Engineer: The target is a nitroreductase domain-containing protein: MIIISQLNWLCFLMPVMSFFDLISLRHSVRAFKEQKISDEVVEKILTAATKASSAGNLQSYQIFVITKKEDKKRLAVAAHEQNFIENASVVFVFCADPVTSAGEYGKRGEDLYCIQDATIACTYAQLAAHSLGFSSIWVGSFIEEQVARILNLPSGIRAIAMLVVGIPAEKPQITTRRPLSEIIHTL

The starting design is a 90-residue minibinder: MDKIERLIEELISITEKIAKLTGFRLQFPSEIFEYKGKSYVLQKAKAEEAKNDVLFYAKDKEEAKKLLKELEKTTKEFLKAVEEEEKANQ

A model of the two together, with the target as the first chain:
């Protein structure tokens, strides 16, 4: 019985990529297969996120993990009807915690550091997901008040990004980058 | 190099060849597989789904079928060897 069901598997195996290979190969996708993601993989992505640098090591952010289809659908509506979000394996909503940062750094913590902390953590999570063989897209365009309602966010906690992670249902497109001379200034 | 290490290298090689035929790396549910201090990304896919996806994207369907047959054989050997290793460590 179990031997027959075991004959229905294929194993794809790859080494964990070097950092430079990872950033060269990471590309956004906007179509996902509707497949679950294991708790073990979610934990590894979130552990990687918490390795990010933060101001004063305060980690002035909160991370919300959304796997229920109905909640992902509500987030898709809040994200200006980006319906591919509904089919993702997981959505991580990264939120800034301005009160925590302001406690140490005042207005600069409130206005900037908490957003930087959350953004850096989200970037680490994105790279971790890609290194584990998943695809993702960063969604920054959404109605904040709707996201706050969906997640029942405490007062003062501000959603700054959705990291949408899943198994791609499309071939990724490679995007270009600006020449370095347009953005690098050597003194 | 032991049997599991050889099977790991075989799976990686076949996975890379399939990705070249499809023009990108297909994605399936993944986990981390650790063996003798090294970490790998292991994707266990339902065979029918994986075969259909590979054949849909592959530029050379006959070569893809050949690689899928190799992958299936190596998968069986790998899963068996890992299961035996885990039981021996009980």
């Amino acid at each position: 019985m179990i031997i027959i069901s075991q004959l229905n598997w294929l194993c794809f195996l790859m080494p964990v990529m070097s950092f430079f290979d990872l950033i060269s190969l990471r590309h956004s996708v906007r179509a996902f297969k509707e497949q679950k993601i294991s708790d073990e993989v979610v934990e590894k992505i979130l552990t990687a996120a918490t390795k990010a640098s933060s101001a004063g090591n305060l980690q002035s952010y909160q991370i919300f993990v959304i796997t229920k289809k109905e909640d992902k659908k509500r987030l898709a509506v809040a994200a200006h009807e980006q319906n591919f979000i509904e089919n993702a394996s997981v959505v991580f909503v990264f939120c800034a915690d301005p009160v925590t940062s302001a406690g140490e750094y005042g207005k600069r913590g409130e206005d900037l550091y908490c957003i930087q902390d959350a953004t850096i953590a989200c970037t680490y999570a994105q790279l971790a997901a890609h290194s584990l063989g998943f695809s993702s897209i960063w969604v920054g365009s959404f109605i904040e008040e709707q996201v706050a309602r969906i997640l029942n966010l405490p007062s003062g906690i501000r959603a700054i990004a959705m990291l949408v992670v899943g198994i791609p249902a499309e071939k990724p497109q490679i995007t270009t980058r600006r020449p370095l001379s347009e953005i690098i200034h050597t003194l | 190099m032991d049997k599991i290490e050889r099977l790991i290298e075989e799976l990686i090689s076949i996975t890379e060849k399939i990705a070249k035929l499809t023009g990108f790396r297909l994605q399936f549910p993944s986990e981390i597989f650790e063996y003798k201090g090294k970490s790998y990304v292991l994707q266990k896919a339902k065979a029918e789904e994986a075969k259909n996806d590979v054949l849909f994207y592959a530029k050379d369907k006959e070569e893809a079928k050949k690689l899928l047959k190799e992958l299936e054989k190596t998968t069986k050997e790998f899963l068996k060897a890992v299961e035996e290793e885990e039981k021996a460590n009980q």

How does it sit?

Analyst: The structures and binding effects here all come from computation, not measurement. The binder's second strand pairs with the target strand running from Trp9 to Pro15, and its helices pack around target Leu10, Phe12 and Leu13. A binder loop and the first strand reach a second patch around target Leu132 and Gly133.

Engineer: What's the binding verdict on I12Y?

Analyst: Indifferent: no real change is predicted. In the first helix, isoleucine touches target Leu13 and Pro15, while tyrosine touches Met14 and Pro15, apparently an even trade. The starting design remains the running best.

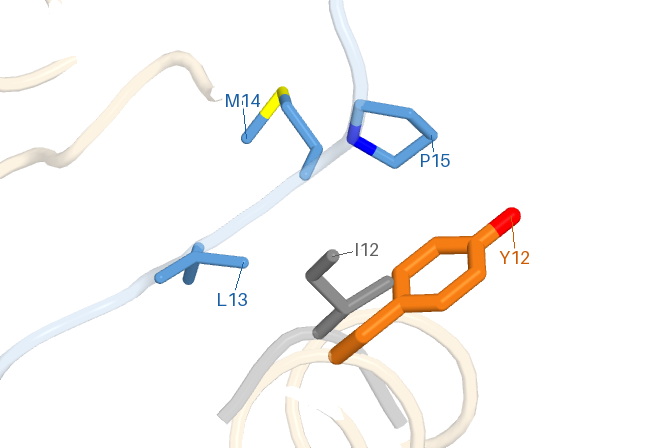
I12Y beside target Leu13, Met14 and Pro15, with the old side chain gray, the new one orange and target residues blue. These views use one predicted model apiece and draw its polar contacts as dashes; the text counts only contacts that most of the models share.

Engineer: How does L42F affect complex formation?

Analyst: It is predicted to leave it unaffected. Both side chains reach from the second strand to target Cys11 and Leu13, so the ring seems to add little. Leucine stays.

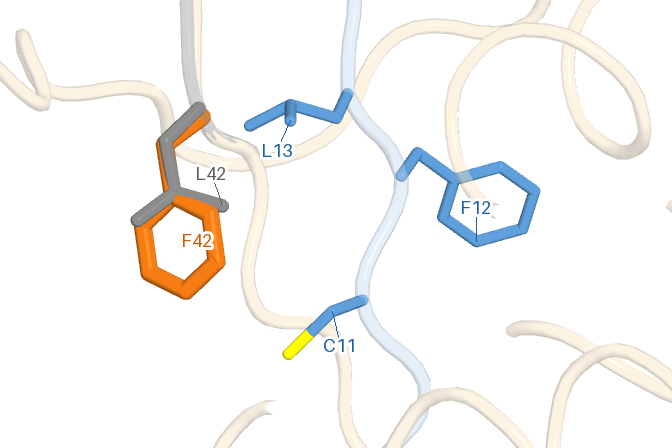
L42F with target Cys11, Phe12 and Leu13.

Engineer: Does K46R raise, lower or preserve binding?

Analyst: It preserves predicted binding. At the end of the second strand, either long, positive side chain lies against target Trp9. The running best is unchanged.

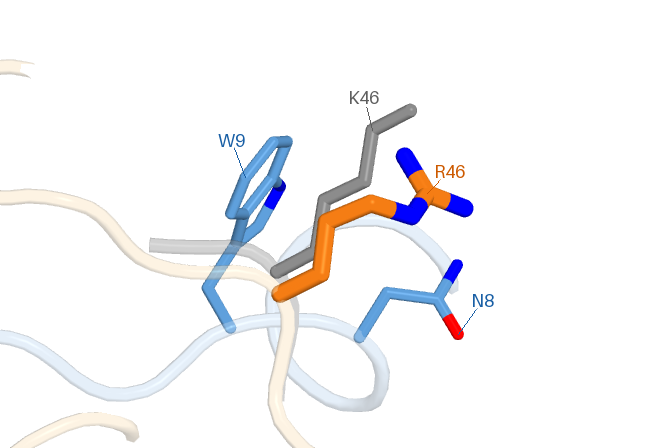
K46R with target Asn8 and Trp9.

Engineer: With I12Y and P29N together, would the complex be more or less stable?

Analyst: More stable, by prediction, and this variant becomes the running best. Binder Tyr12 makes the same trade as before. In the loop, Pro29 rests on target Gln35, whereas asparagine hydrogen-bonds to the backbone of target Lys36 and touches Ile167. Since I12Y alone is neutral, the gain probably comes from P29N or the pairing.

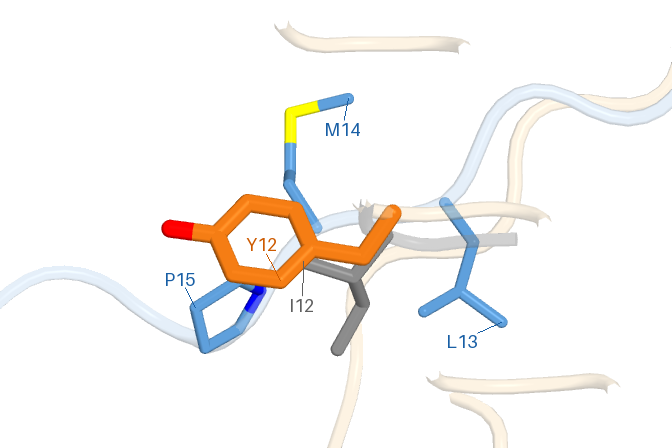
I12Y with target Leu13, Met14 and Pro15.

Engineer: What's the verdict on Q27P?

Analyst: Very unfavorable: far weaker predicted binding, with no reliable placement on the target. Gln27, in the binder loop, hydrogen-bonds to target Ser135 and the backbone of Gly133 and Phe134. Proline has no hydrogen-bond donor and restricts the backbone, which probably undoes this anchor.

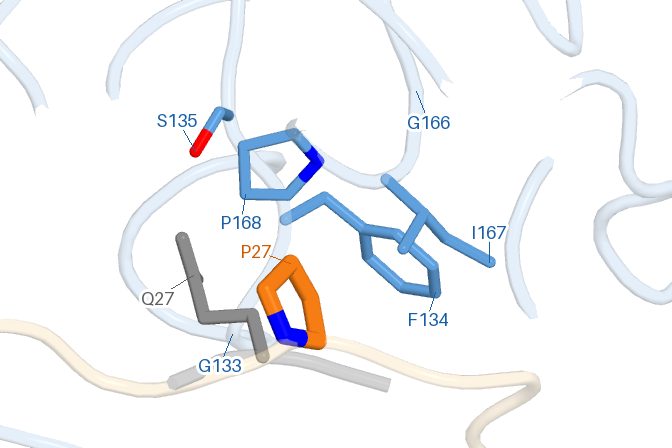
Q27P with target Gly133, Phe134, Ser135 and Pro168.

Engineer: What does V41Q do to complex formation?

Analyst: It is predicted to disfavor it. This second-strand position keeps its backbone bond to target Met14 but loses contact with Val16, and binder Gln27 and Asn29 lose their bonds to target Gly133 and Lys36. A polar amide may suit these hydrophobic surroundings less well than valine.

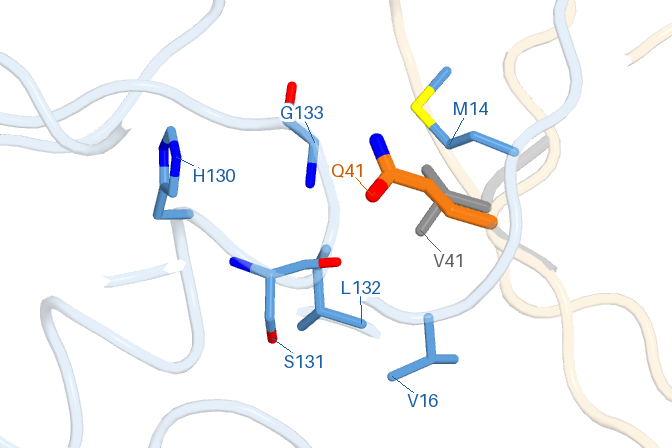
V41Q with target Met14, Val16 and Leu132.

Engineer: Does Q43N raise, lower or preserve binding?

Analyst: It lowers predicted binding. Strand pairing with target Phe12 survives, and asparagine packs against that residue, but glutamine's hydrogen bond to the backbone of target Gly133 disappears. The shorter side chain probably cannot bridge the two patches.

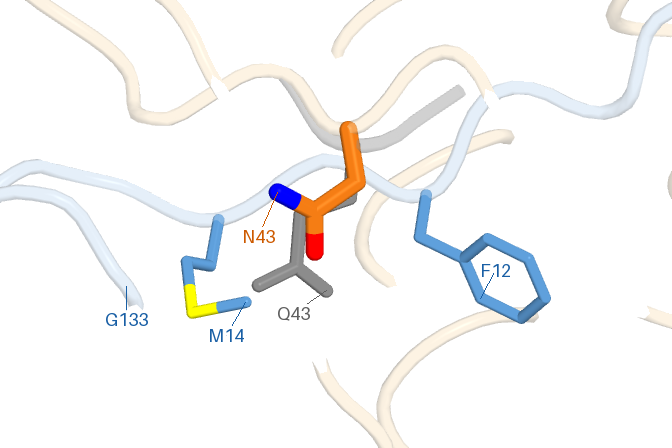
Q43N with target Phe12, Met14 and Gly133.

Engineer: Would F28L with N29V make the complex more or less stable?

Analyst: Far less stable in the prediction, which finds no convincing bound arrangement. In the binder loop, Phe28 meets target Phe12 and Asn29 bonds to target Lys36. Losing the ring, the amide or both could be responsible.

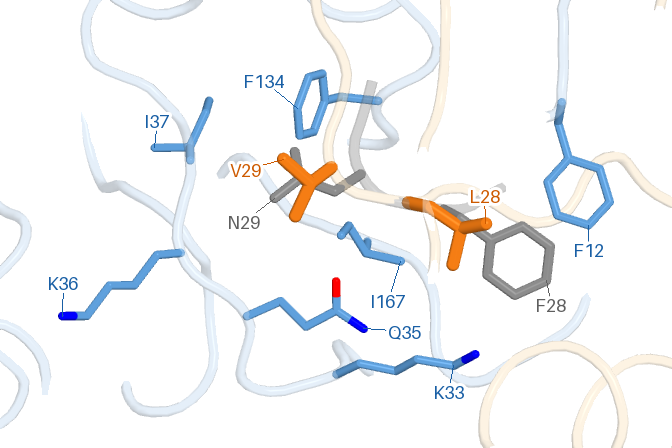
F28L and N29V with target Phe12, Gln35, Lys36 and Ile167.

Engineer: What's the verdict on R25N with L42I?

Analyst: Indifferent: expected binding hardly changes, and neither is kept. Loop position 25 gives up target Met14 and only grazes Pro15, while binder Ile42 retains leucine's contacts with target Cys11 and Leu13. Packing gains and losses elsewhere may cancel.

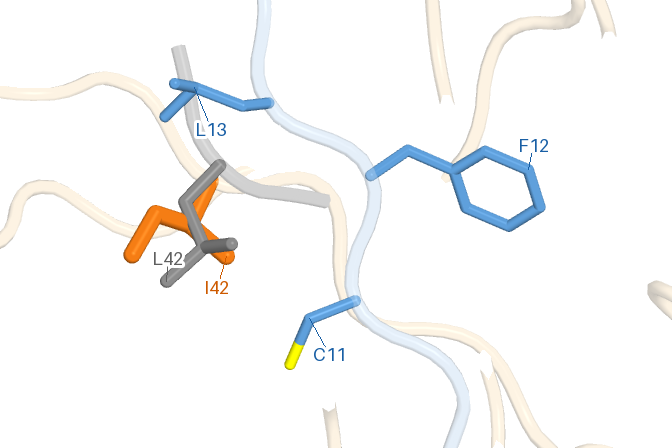
L42I with target Cys11, Phe12 and Leu13.

Engineer: How does E31D affect complex formation?

Analyst: Formation is predicted to be favored, and E31D joins the running best. Glutamate at this first-strand position has no steady partner, but aspartate forms a salt bridge with target Lys44. The shorter side chain seems to place its charge well enough to outweigh repulsion from nearby target Glu40.

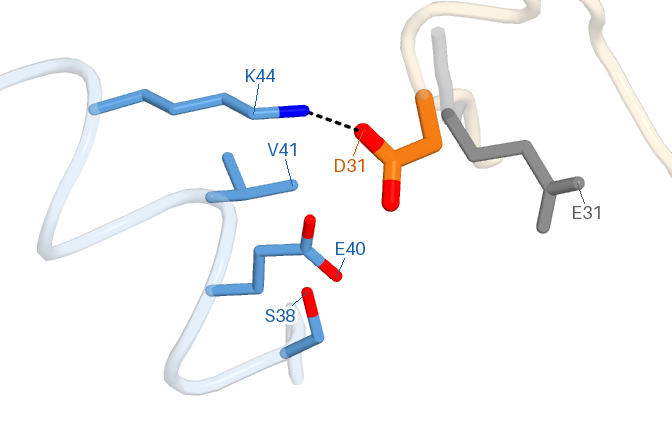
E31D with target Glu40, Val41 and Lys44.

Engineer: Does V41P raise, lower or preserve binding?

Analyst: It sharply lowers predicted binding, leaving no dependable pose. Binder Val41 pairs backbone to backbone with target Met14. Proline lacks the amide hydrogen and fits strands poorly, so it likely disrupts that pairing.

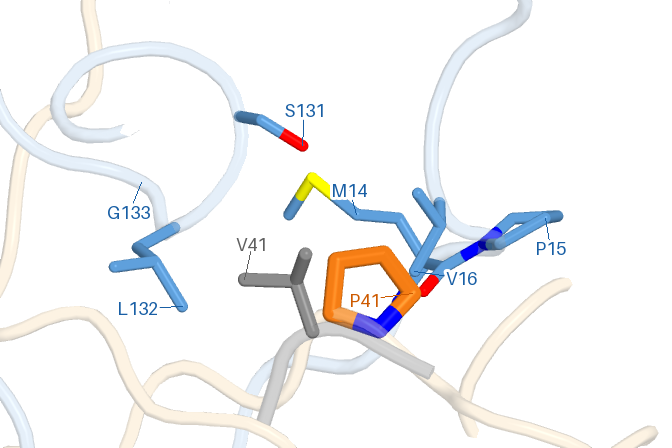
V41P laid onto the earlier design's pose, with target Met14, Pro15 and Val16.

Engineer: With L68E, would the complex be more or less stable?

Analyst: Less stable, as modelled. Either residue in the third helix only brushes target Leu10, so the contacts don't explain the loss. A charge here might disturb the binder's own packing.

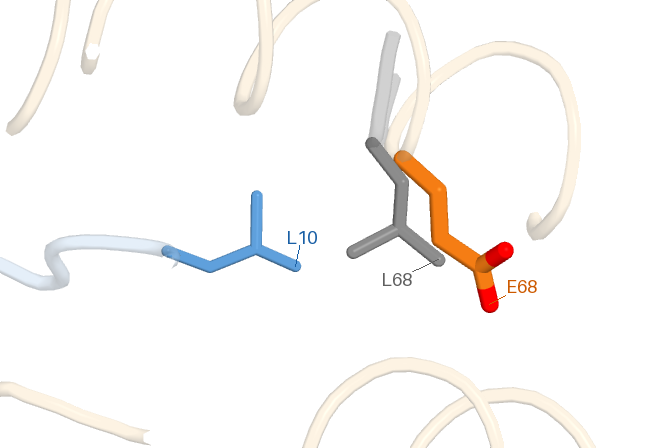
L68E with target Leu10.

Engineer: What's the binding verdict on S39F?

Analyst: Very unfavorable: much weaker predicted binding. Both residues, on the second strand, scarcely reach target Pro15 and Val16. Elsewhere, binder Ile18 loses target Phe12, and Gln27 loses its bond to target Phe134. The bulky ring may shift the binder, though the local contacts don't show why.

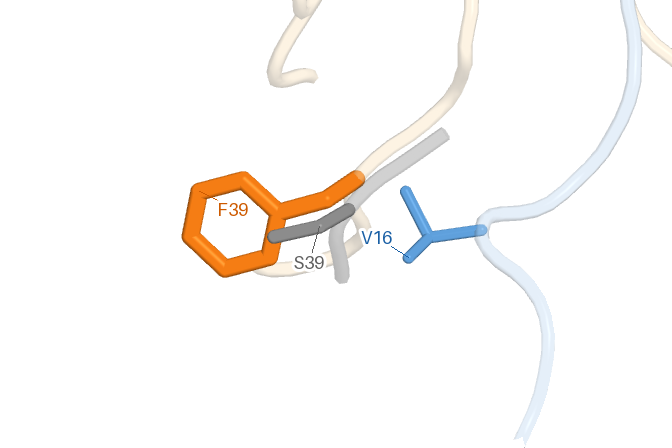
S39F with target Val16.

Engineer: What does K46R do to complex formation on the current running best?

Analyst: It is predicted to favor it, and the mutation is carried forward. Arginine still lies against target Trp9, while binder Asp31 gains contact with target Val41. Since K46R is neutral in the starting design, its benefit seems to depend on the intervening mutations, for reasons the contacts leave unclear.

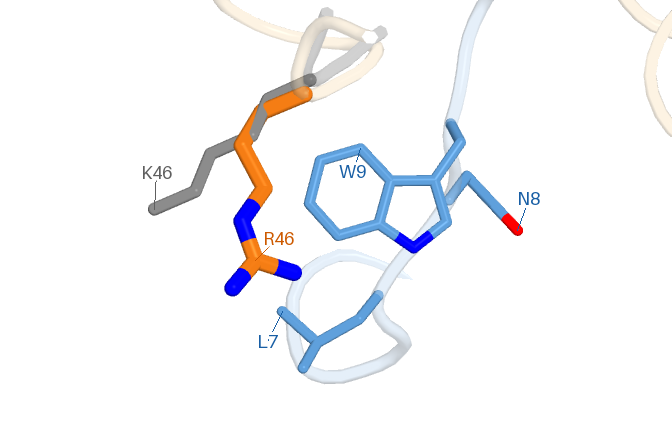
K46R with target Leu7, Asn8 and Trp9.

Engineer: Does Q43H raise, lower or preserve binding?

Analyst: It raises predicted binding and enters the running best. The backbone bond to target Phe12 holds, while packing shifts from target Phe12 and Met14 to Phe12 and Gly133. Binder Ala47 and Val54 also pick up target Leu10 and Phe12, respectively. Histidine's ring may span the two patches as asparagine cannot.

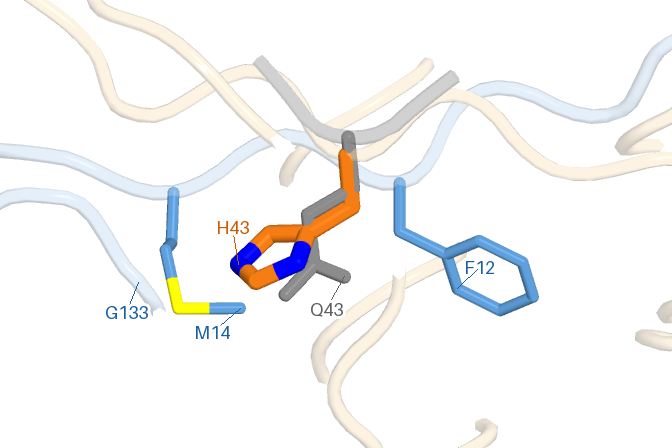
Q43H with target Phe12, Met14 and Gly133.

Engineer: Would R25I make the complex more or less stable?

Analyst: Far less stable, by prediction. Both loop residues touch target Met14, but binder Asp31 loses its salt bridge to target Lys44, and binder Glu49 its hydrogen bond to target Gln35. Asparagine is tolerated here alongside L42I, so the trouble may be isoleucine's branched, hydrophobic shape more than the lost charge.

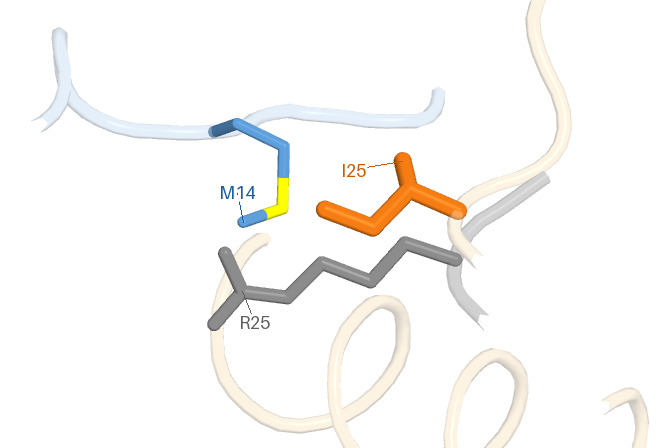
R25I with target Met14.

Engineer: What's the verdict on K44Q with A47E?

Analyst: Indifferent: no real change in computed binding, so neither is kept. Binder position 44, on the second strand, loses target Trp9 but retains Cys11. Position 47, in the second helix, keeps its packing and its bond to target Asn8, plausibly because that bond uses only backbone atoms.

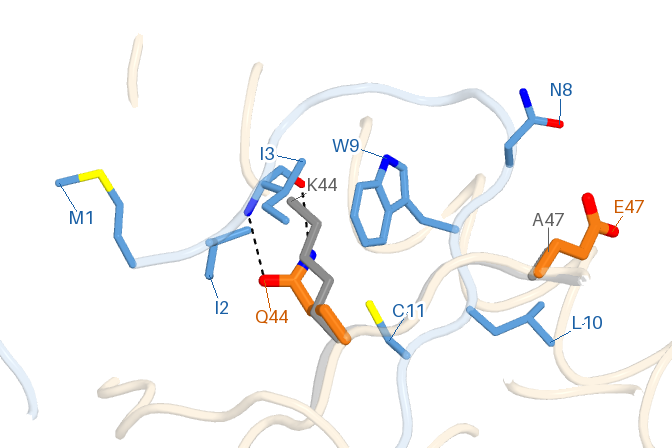
K44Q and A47E with target Asn8, Trp9, Leu10 and Cys11.

Engineer: How do I32G and A45I together affect complex formation?

Analyst: Formation is predicted to be strongly disfavored. Glycine removes the first strand's packing against target Leu132, and neighboring binder Asp31 loses its salt bridge. On the second strand, Ile45 keeps the backbone bond to target Leu10 and adds packing with Leu10 and Phe12. Glycine may loosen its strand or isoleucine may crowd the interface; this variant cannot separate them.

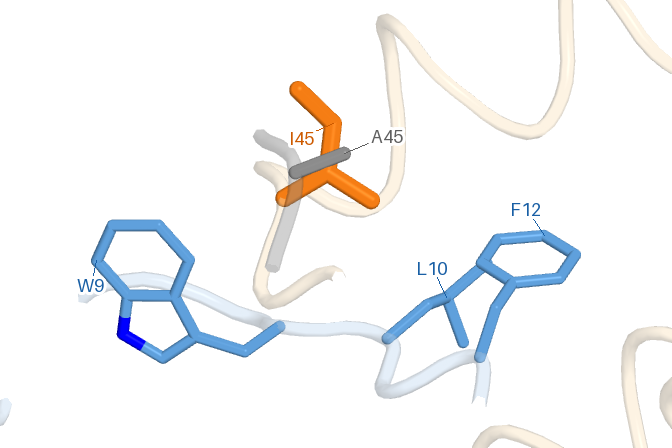
A45I with target Trp9, Leu10 and Phe12.

Engineer: Which design comes out best overall?

Analyst: The one carrying I12Y, P29N, E31D, Q43H and K46R. It is predicted to bind far better than the start, with a confidently modelled interface: MDKIERLIEELYSITEKIAKLTGFRLQFNSDIFEYKGKSYVLHKARAEEAKNDVLFYAKDKEEAKKLLKELEKTTKEFLKAVEEEEKANQ

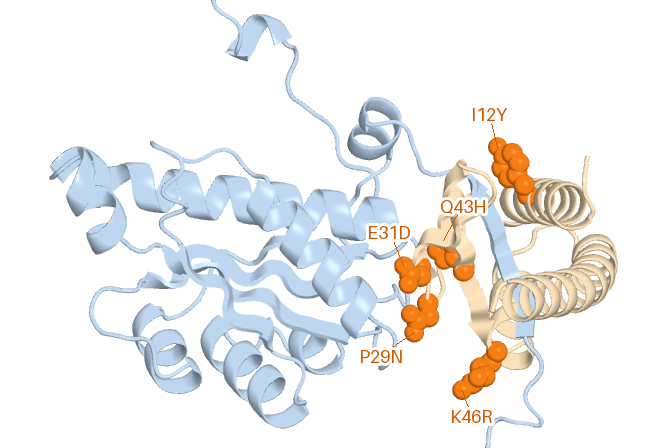
The final complex, with the target pale blue, the binder pale orange and side chains that differ from the start as orange spheres.

Engineer: So what does this target want from a binder?

Analyst: The predictions favor backbone pairing, with binder positions 41, 43, 45 and 47 bonded to target Met14, Phe12, Leu10 and Asn8. Hydrophobic binder residues such as Leu11, Phe28, Leu42 and Leu71 cover that target strand. Valine is preferred at 41, histidine at 43 and, in the improved background, arginine at 46, where it finally touches target Leu7 and Trp9. Positions 12 and 42 tolerate the other bulky side chains tried.

At the second patch, they favor well-placed polar groups on the binder: Gln27 and Asn29 for hydrogen bonds to the target backbone, and Asp31 for target Lys44, with hydrophobic Ile32 alongside on target Leu132.

They argue against proline at binder positions 27 and 41, glutamine at 41, asparagine at 43, isoleucine at 25, and the pairs F28L with N29V and I32G with A45I. They also disfavor phenylalanine at 39 and glutamate at 68, so a position that hardly meets the target is not necessarily free to change.